Engineer: The target is a cyclic nucleotide-binding domain-containing protein from Betaproteobacteria: MADRPQSLAHLEFLGDATGFAAQMHALIPKCALLENFSPAEVRLLAHFMDVYRAEPGAEIIHEGEGGDFMLMIVEGRVEVRKRDRWNTPQVIATVEAGRTLGEMSMIDGEPRFATCVAIEPTLAAVLDREALARIIVEQPMLGAKILMELVLMLSQRLRATSLRLMGFLDEQAQRATGTL

The starting design is a 94-residue minibinder: MSEEEKLKKKLIEALKTGGLEFLQAAVEFIEYQFKKAAKENGDDSDDVDELIKELKKTVKRFDIIKKIFSFLLDLSDDDDDDSDEIKELASFGY

Modelled complex:
Amino acid sequence: MADRPQSLAHLEFLGDATGFAAQMHALIPKCALLENFSPAEVRLLAHFMDVYRAEPGAEIIHEGEGGDFMLMIVEGRVEVRKRDRWNTPQVIATVEAGRTLGEMSMIDGEPRFATCVAIEPTLAAVLDREALARIIVEQPMLGAKILMELVLMLSQRLRATSLRLMGFLDEQAQRATGTL
Amino acid sequence: MSEEEKLKKKLIEALKTGGLEFLQAAVEFIEYQFKKAAKENGDDSDDVDELIKELKKTVKRFDIIKKIFSFLLDLSDDDDDDSDEIKELASFGY
Repeated sequence: MADRPQSLAHLEFLGDATGFAAQMHALIPKCALLENFSPAEVRLLAHFMDVYRAEPGAEIIHEGEGGDFMLMIVEGRVEVRKRDRWNTPQVIATVEAGRTLGEMSMIDGEPRFATCVAIEPTLAAVLDREALARIIVEQPMLGAKILMELVLMLSQRLRATSLRLMGFLDEQAQRATGTL
Repeated sequence: MSEEEKLKKKLIEALKTGGLEFLQAAVEFIEYQFKKAAKENGDDSDDVDELIKELKKTVKRFDIIKKIFSFLLDLSDDDDDDSDEIKELASFGY
């Protein structure tokens, strides 16, 4: 890809991910996306991903912005921060190497849910929607595999979140009827 | 315009928005390429056919689940006191 995401322009670009493929493969036990990938498939995927370095305090994903990329944390740690109704950032998760971020926005096109900030030196392997389309065109078997894993992972997250939302709505309805 | 060119154009246009349109365009292109490769090789690979079937099923399931999620979110949207909390819970899939 010739165009790099503008929201990553403040990070150090380290080239494509081919030099990090072994490190990425070692993270597979922690990464649902790559669970069923062989070392050769990870190396091929790495050709379509770009690696960025984020210093502590750097924002990688910005709440409310349009997002067409996801990332895998290859090294480091990232805090997920969401502004509450008073516009105050709240830490809602900390994620480590092997985990992915931003895949929902990349797939569904909705604005970023939260801000993701590096809290130690972090290497992020980035896959954007255009790169995913290039994989589908150039490497259809790999493209099908990645698409399947992404959609399965997102479906599971949406289902889990829907169940939590149903529970919250049930509690709210009980309070409204005066049973609490 | 050839079928391949039509499908590729559809996929490129869907890049702008993402979502179901992008997923459907991607699956259609993948299916075309697999069928083309099978025809050129004279192969009838059950593994390839099964992969395409599973991919289509998975995309349909994603669409259904997302519609259910959107419905639940709409139900919660009438209460301003709870809307930020509900959206926070509902968007947990970062």

How does it sit?

Analyst: Every structure and binding effect here is a computed prediction, not a measurement. The binder's first two helices lie against the target from R129 to L147 and reach its I107. The third follows the target helix from L147 to M166. A loop and the fourth helix meet target R85, F113 and F168.

Engineer: What does the swap I65Y do? In the third helix, binder I65 rests on target L158 and R159.

Analyst: It is computed to be strongly favorable, and this mutant becomes the working design. Tyrosine keeps both contacts and adds target S155, which binder F62 gives up. The larger ring probably covers this face of the target helix more fully.

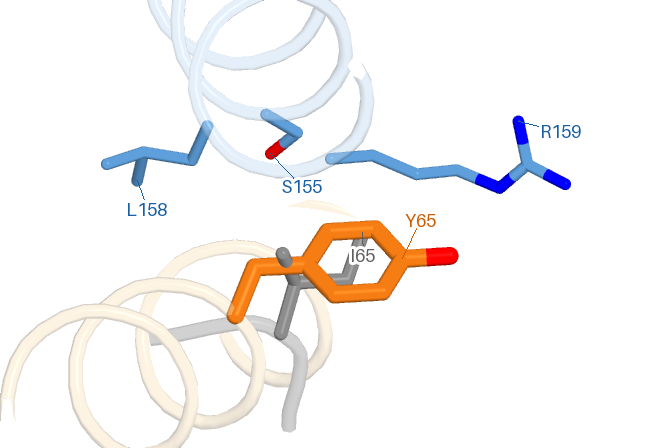
I65Y, with the old side chain gray, the new one orange, and target S155, L158 and R159 blue. Dashes in these pictures mark polar contacts in a single prediction; the description keeps to bonds found in a majority of the models.

Engineer: And L15R, in the first helix? The leucine touches target R129, E130 and A133, and its backbone hydrogen-bonds to R129.

Analyst: That swap is computed to be favorable and is kept. Arginine preserves those contacts and forms a salt bridge with target E130. Its long stem seems to stand in for leucine, while the charge may add something beside the acid.

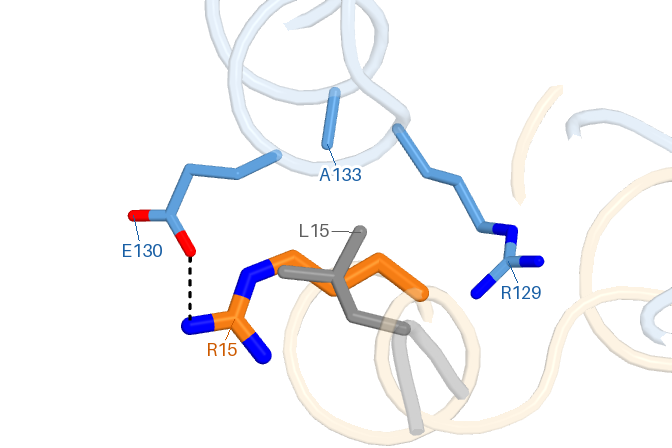
L15R beside target R129, E130 and A133.

Engineer: Binder A90, in the fourth helix, only grazes target T161. What about A90V?

Analyst: The effect is computed to be neutral, so alanine stays. Valine settles against target F113 and T161, but the added contact brings no evident benefit.

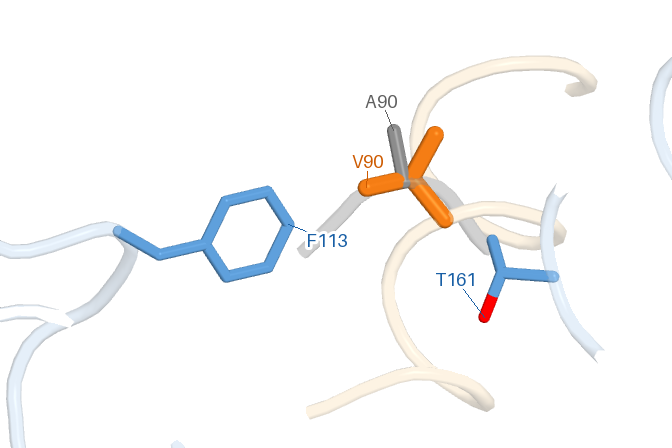
A90V with target F113 and T161.

Engineer: In the second helix, binder F22 lies against target R129 and L132. How does F22Y fare?

Analyst: It is computed to be unfavorable and is dropped. The ring keeps both partners, and the hydroxyl hydrogen-bonds to the target backbone at R129 and A133. Those bonds may not repay the cost of taking a polar group out of water.

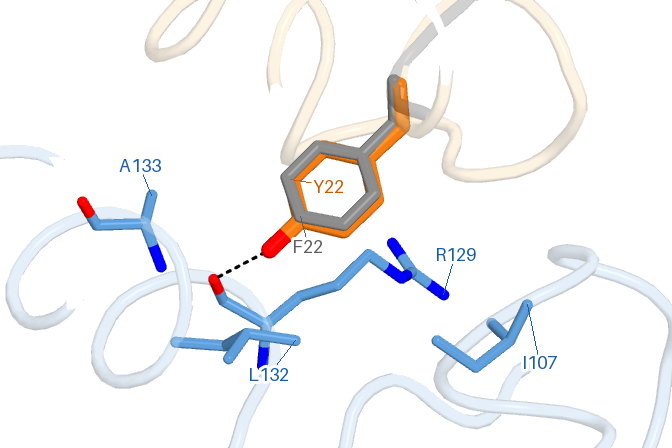
F22Y among target I107, R129, L132 and A133.

Engineer: One mutant combines T17K, F22N, F34M and K87F. Beforehand, binder F22 sits on target R129 and L132, and binder F34 on target P140, M141 and A144. Binder T17 skims target D108, G109 and R129, and binder K87 skims target K82.

Analyst: Together they are computed to be strongly unfavorable, and none is kept. Binder F87 gains a broad patch on target K82, R83, D84, Q90 and I92, while K17 stays peripheral. But binder N22 scarcely reaches target R129, and M34 holds only target M141. Lost hydrophobic packing could outweigh the new patch, though no swap is isolated.

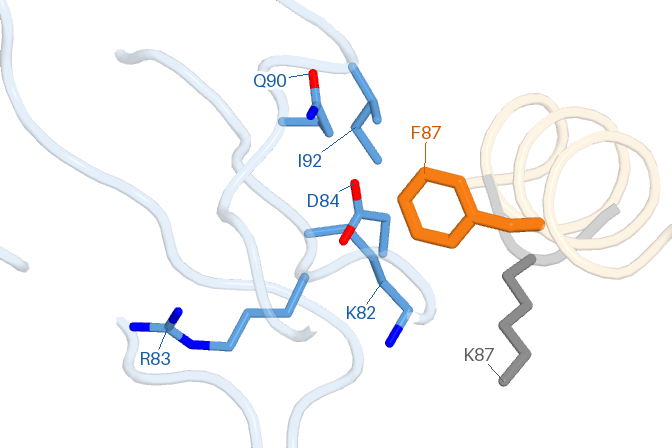
K87F with target K82, R83, D84, Q90 and I92.

Engineer: What about L11F, A26V, F69L and A90E together? Binder L11 touches target I136, and binder F69 touches target L158 and T161. Binder A26 just brushes target I136 and L147, as A90 does target T161.

Analyst: This mutant is computed to be strongly unfavorable, so the working design stands. No reliable bound arrangement emerges, leaving no contacts to explain the result or single out a swap.

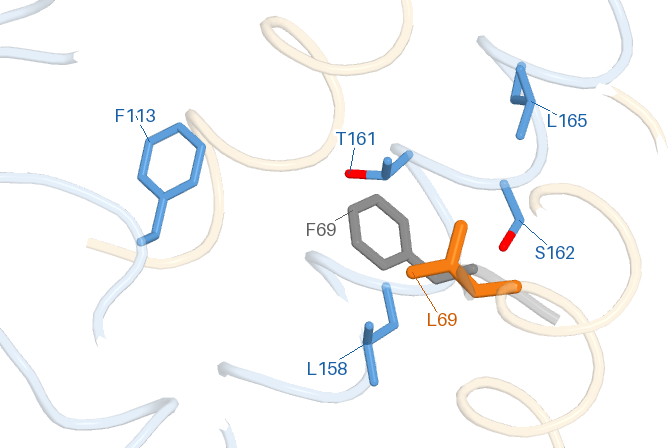
F69L with target F113, L158, T161, S162 and L165.

Engineer: Binder D80, in the loop, hydrogen-bonds through its backbone to target R85. What does D80E change?

Analyst: It is computed to make no real difference and is not adopted. The same bond persists, as expected for one made by the backbone, although neighboring binder D81 loses its own bond to that arginine.

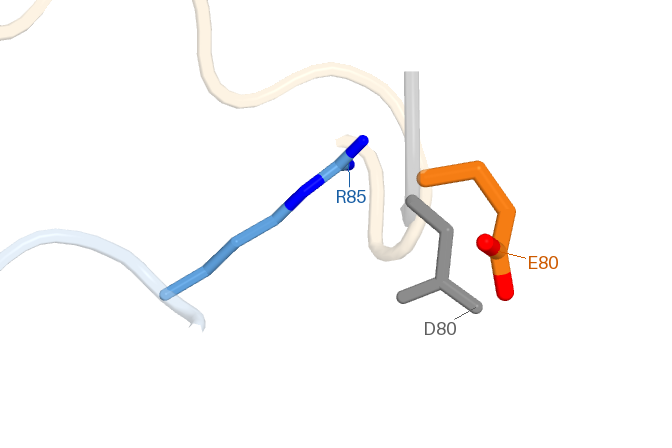
D80E beside target R85.

Engineer: And K8G? Binder K8, in the first helix, leans on target V137.

Analyst: The swap is computed to be strongly unfavorable, so lysine remains. Glycine makes no lasting contact with the target. It probably costs both the packing from the lysine's hydrocarbon stem and some helix stability, since glycine makes a backbone more flexible.

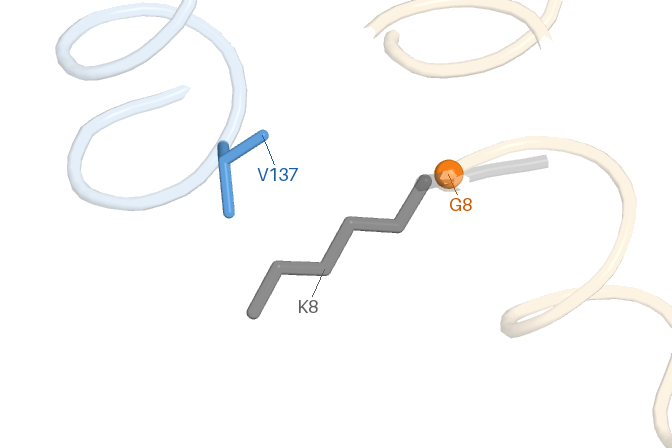
K8G beside target V137.

Engineer: Binder V59, in the third helix, hardly reaches target V151. How does V59I compare?

Analyst: It is computed to be neutral, and valine stays. Isoleucine does rest on target V151, but nothing else shifts, and one extra carbon apparently adds too little.

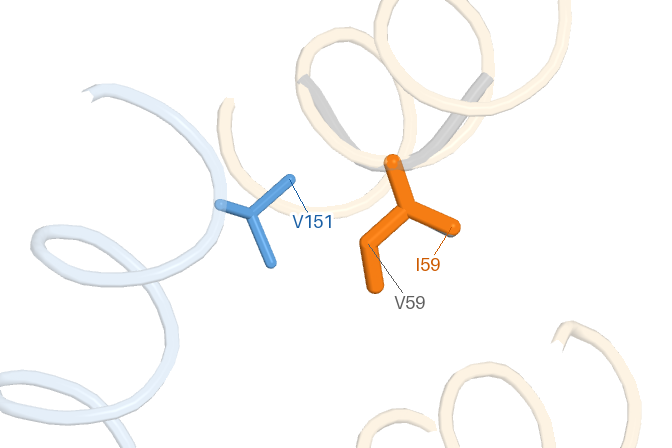
V59I beside target V151.

Engineer: Another mutant carries F34L, F69N, D80E and F92D. Binder F34 contacts target P140, M141 and A144, while F69 contacts target L158 and T161. Binder D80 has its backbone bond to target R85, and F92 lies on target R157 and T161.

Analyst: The combination is computed to be favorable, and all four swaps enter the working design. Binder L34 retains target P140 and M141, N69 retains target L158, and E80 keeps the backbone bond. Binder D92 trades the ring's packing for a salt bridge with target R164. That pairing is a plausible contributor, but the credit cannot be divided. Only D80E has appeared alone, and it is neutral there.

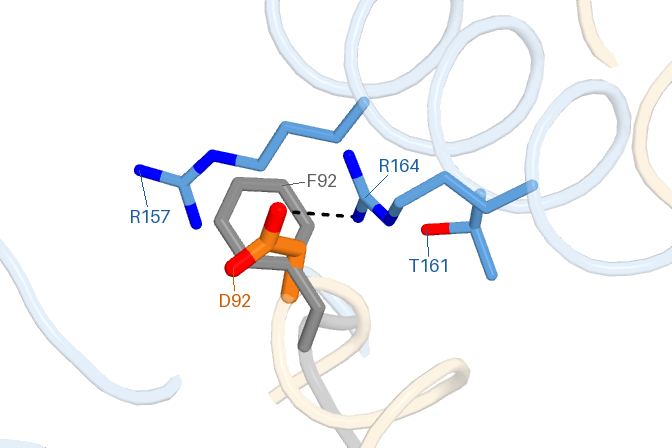
F92D with target R157, T161 and R164.

Engineer: Binder N69 now touches target L158. What happens with N69H?

Analyst: The result is computed to be about level, so asparagine is retained. Histidine touches the same leucine and finds no new partner, which suggests a ring offers little here.

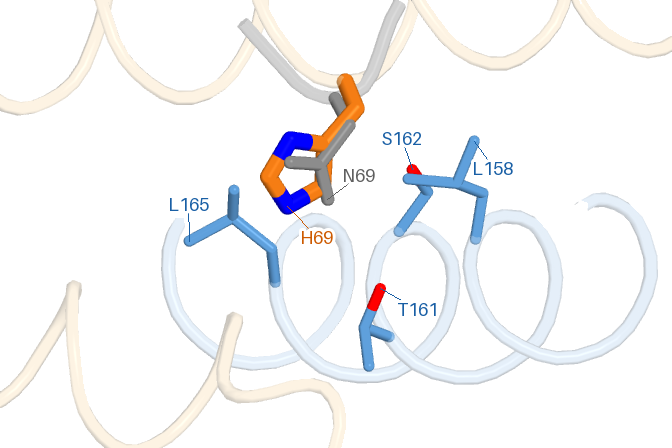
N69H near target L158, T161, S162 and L165.

Engineer: Take K8E, R15V, K66R and I68L together. Binder K8 rests on target V137, and R15 on target R129, E130 and A133, now without its salt bridge. Binder K66 touches target L158 and pairs with target D108, while I68 grazes target S162.

Analyst: The set is computed to be neutral and is not carried forward. Binder E8 still meets target V137, so a positive charge there seems dispensable. Binder V15 keeps the backbone bond but loses target A133, R66 loses the pairing with target D108, and L68 gains a firmer contact with target S162. Gains and losses may cancel, or each may be small.

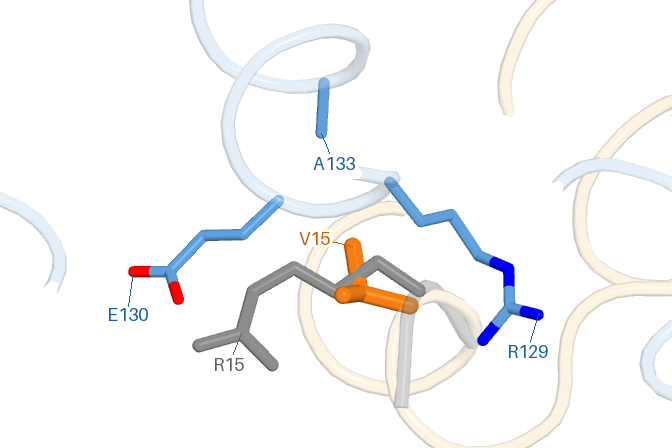
R15V beside target R129, E130 and A133.

Engineer: What of K87I? In the working design, this fourth-helix lysine lies against target K82.

Analyst: It is computed to leave things much the same, and lysine stays. Isoleucine touches the same target residue, so removing a positive charge beside it apparently matters little.

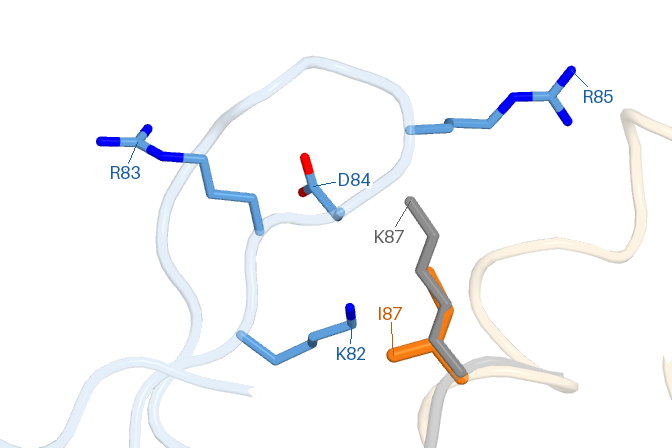
K87I near target K82, R83, D84 and R85.

Engineer: Binder D84 sits against the target's own D84, a like charge. It also touches target R85 and hydrogen-bonds to that residue's backbone. How does D84E do?

Analyst: This one is computed to be neutral, leaving aspartate in place. Glutamate only brushes target R83, D84 and R85. Relief from charge repulsion may offset the lost bond and packing.

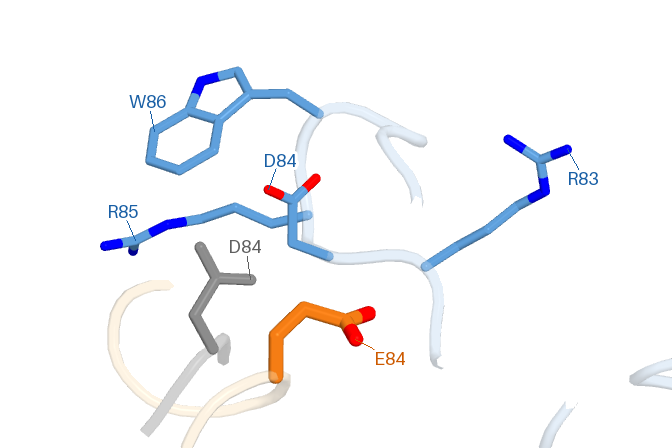
Binder D84E with target R83, D84, R85 and W86.

Engineer: In the second helix, binder Q33 rests on target P140. What about Q33W?

Analyst: Tryptophan is computed to be strongly unfavorable and is discarded. It still meets target P140 without gaining a partner, and distant binder E80 loses its bond to target R85. The bulky ring might disturb how the binder sits, but the local contacts do not explain so large an effect.

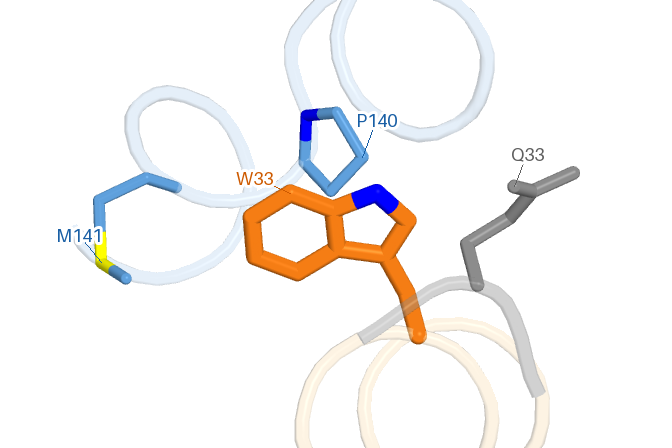
Q33W beside target P140 and M141.

Engineer: Binder F62, in the third helix, nestles among target M104, I107, V151, L154 and L158. What does F62Y do?

Analyst: The change is computed to be neutral, so phenylalanine remains. Tyrosine loses target M104 and I107 but keeps the rest, and a backbone hydrogen bond to target S155 appears. Binder Y65 and K66 lose some packing while L23 and Y94 gain some, so the rearrangement may simply balance out.

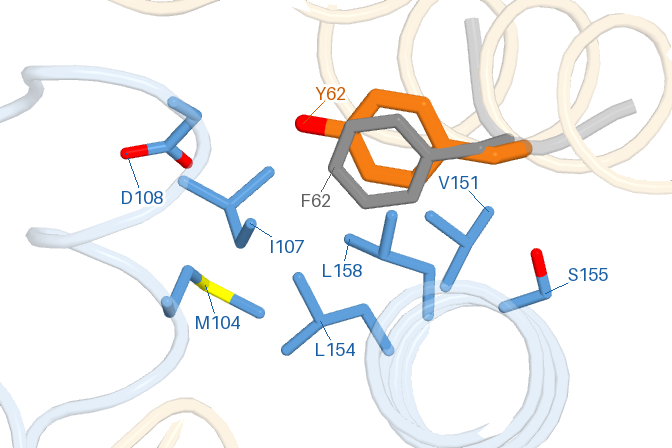
F62Y among target M104, I107, D108, V151, L154, S155 and L158.

Engineer: And L23Y? This second-helix leucine contacts target I107 and L147.

Analyst: That mutant is computed to be strongly unfavorable and is set aside. Tyrosine keeps both contacts, adds target V151 and hydrogen-bonds to the backbone of target L147. However, binder T58 loses target M148 and L152, and binder F62 loses target M104. The larger, more polar side chain probably displaces the third helix from its hydrophobic seat.

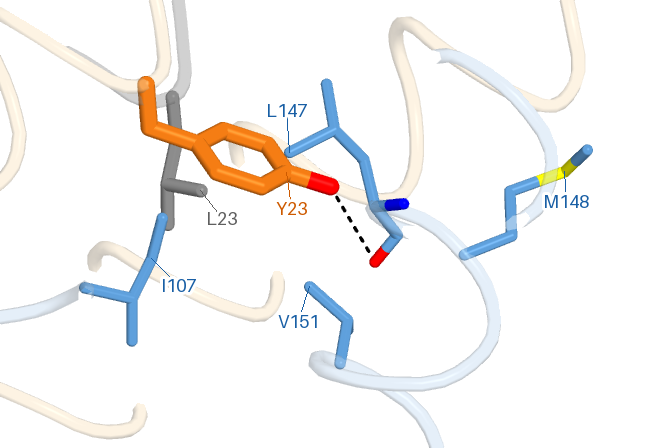
L23Y with target I107, L147, M148 and V151.

Engineer: Binder A90 now lightly brushes target F113 and T161. How does A90I fare?

Analyst: It is computed to be neutral, and alanine stays. Isoleucine reaches target F113, T161 and L165. As with valine, there seems to be room for a larger hydrophobic group but little reward for it.

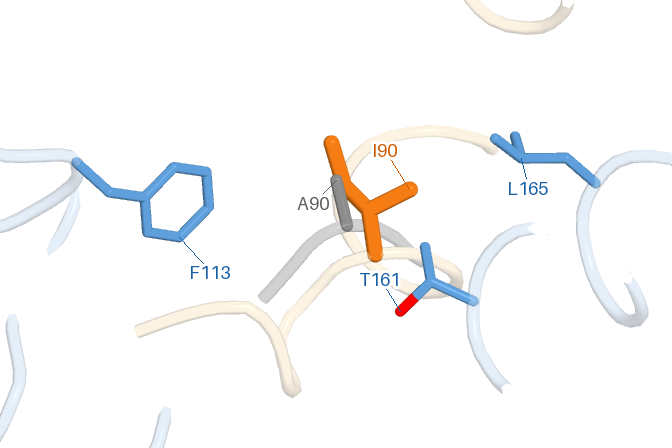
A90I with target F113, T161 and L165.

Engineer: Which design comes out best overall?

Analyst: The working design with L15R, F34L, I65Y, F69N, D80E and F92D, which is computed to be far more favorable than the start: MSEEEKLKKKLIEARKTGGLEFLQAAVEFIEYQLKKAAKENGDDSDDVDELIKELKKTVKRFDIYKKINSFLLDLSDDDEDDSDEIKELASDGY

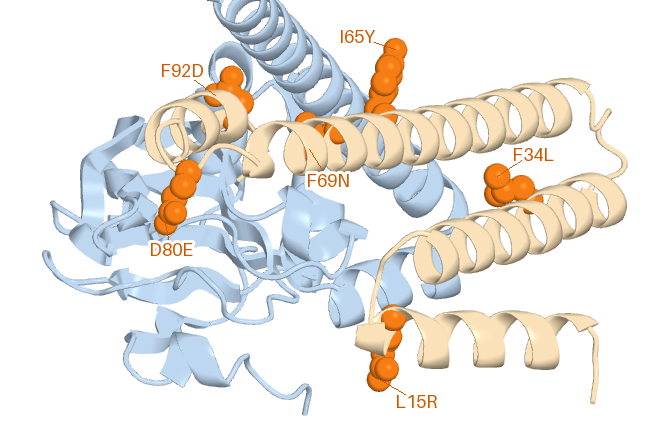
The final complex, with the target pale blue, the binder pale orange and the side chains that differ from the start as orange spheres.

Engineer: So what does this target want from a binder?

Analyst: The predictions favor a hydrophobic center, with binder F22, L23, F29, I30, L55 and F62 covering the target around I107, L132, I136, L147 and V151. Tyrosine at binder position 65, across target S155, L158 and R159, gives the clearest single gain. They also favor complementary charges around that center: arginine at binder position 15 near target E130 and, with support only from a combined mutant, aspartate at 92 near target R164. Binder position 8 appears to need a helix-friendly side chain that reaches target V137, while 34 and 69 can do without aromatic rings.

On the binder, the predictions argue against glycine at 8, tyrosine at 22 or 23, and tryptophan at 33. Extra hydrophobic bulk at 59 or 90 earns nothing evident. Even a new hydrogen bond can come with weaker predicted binding, so each added contact has to be weighed against the packing it disturbs.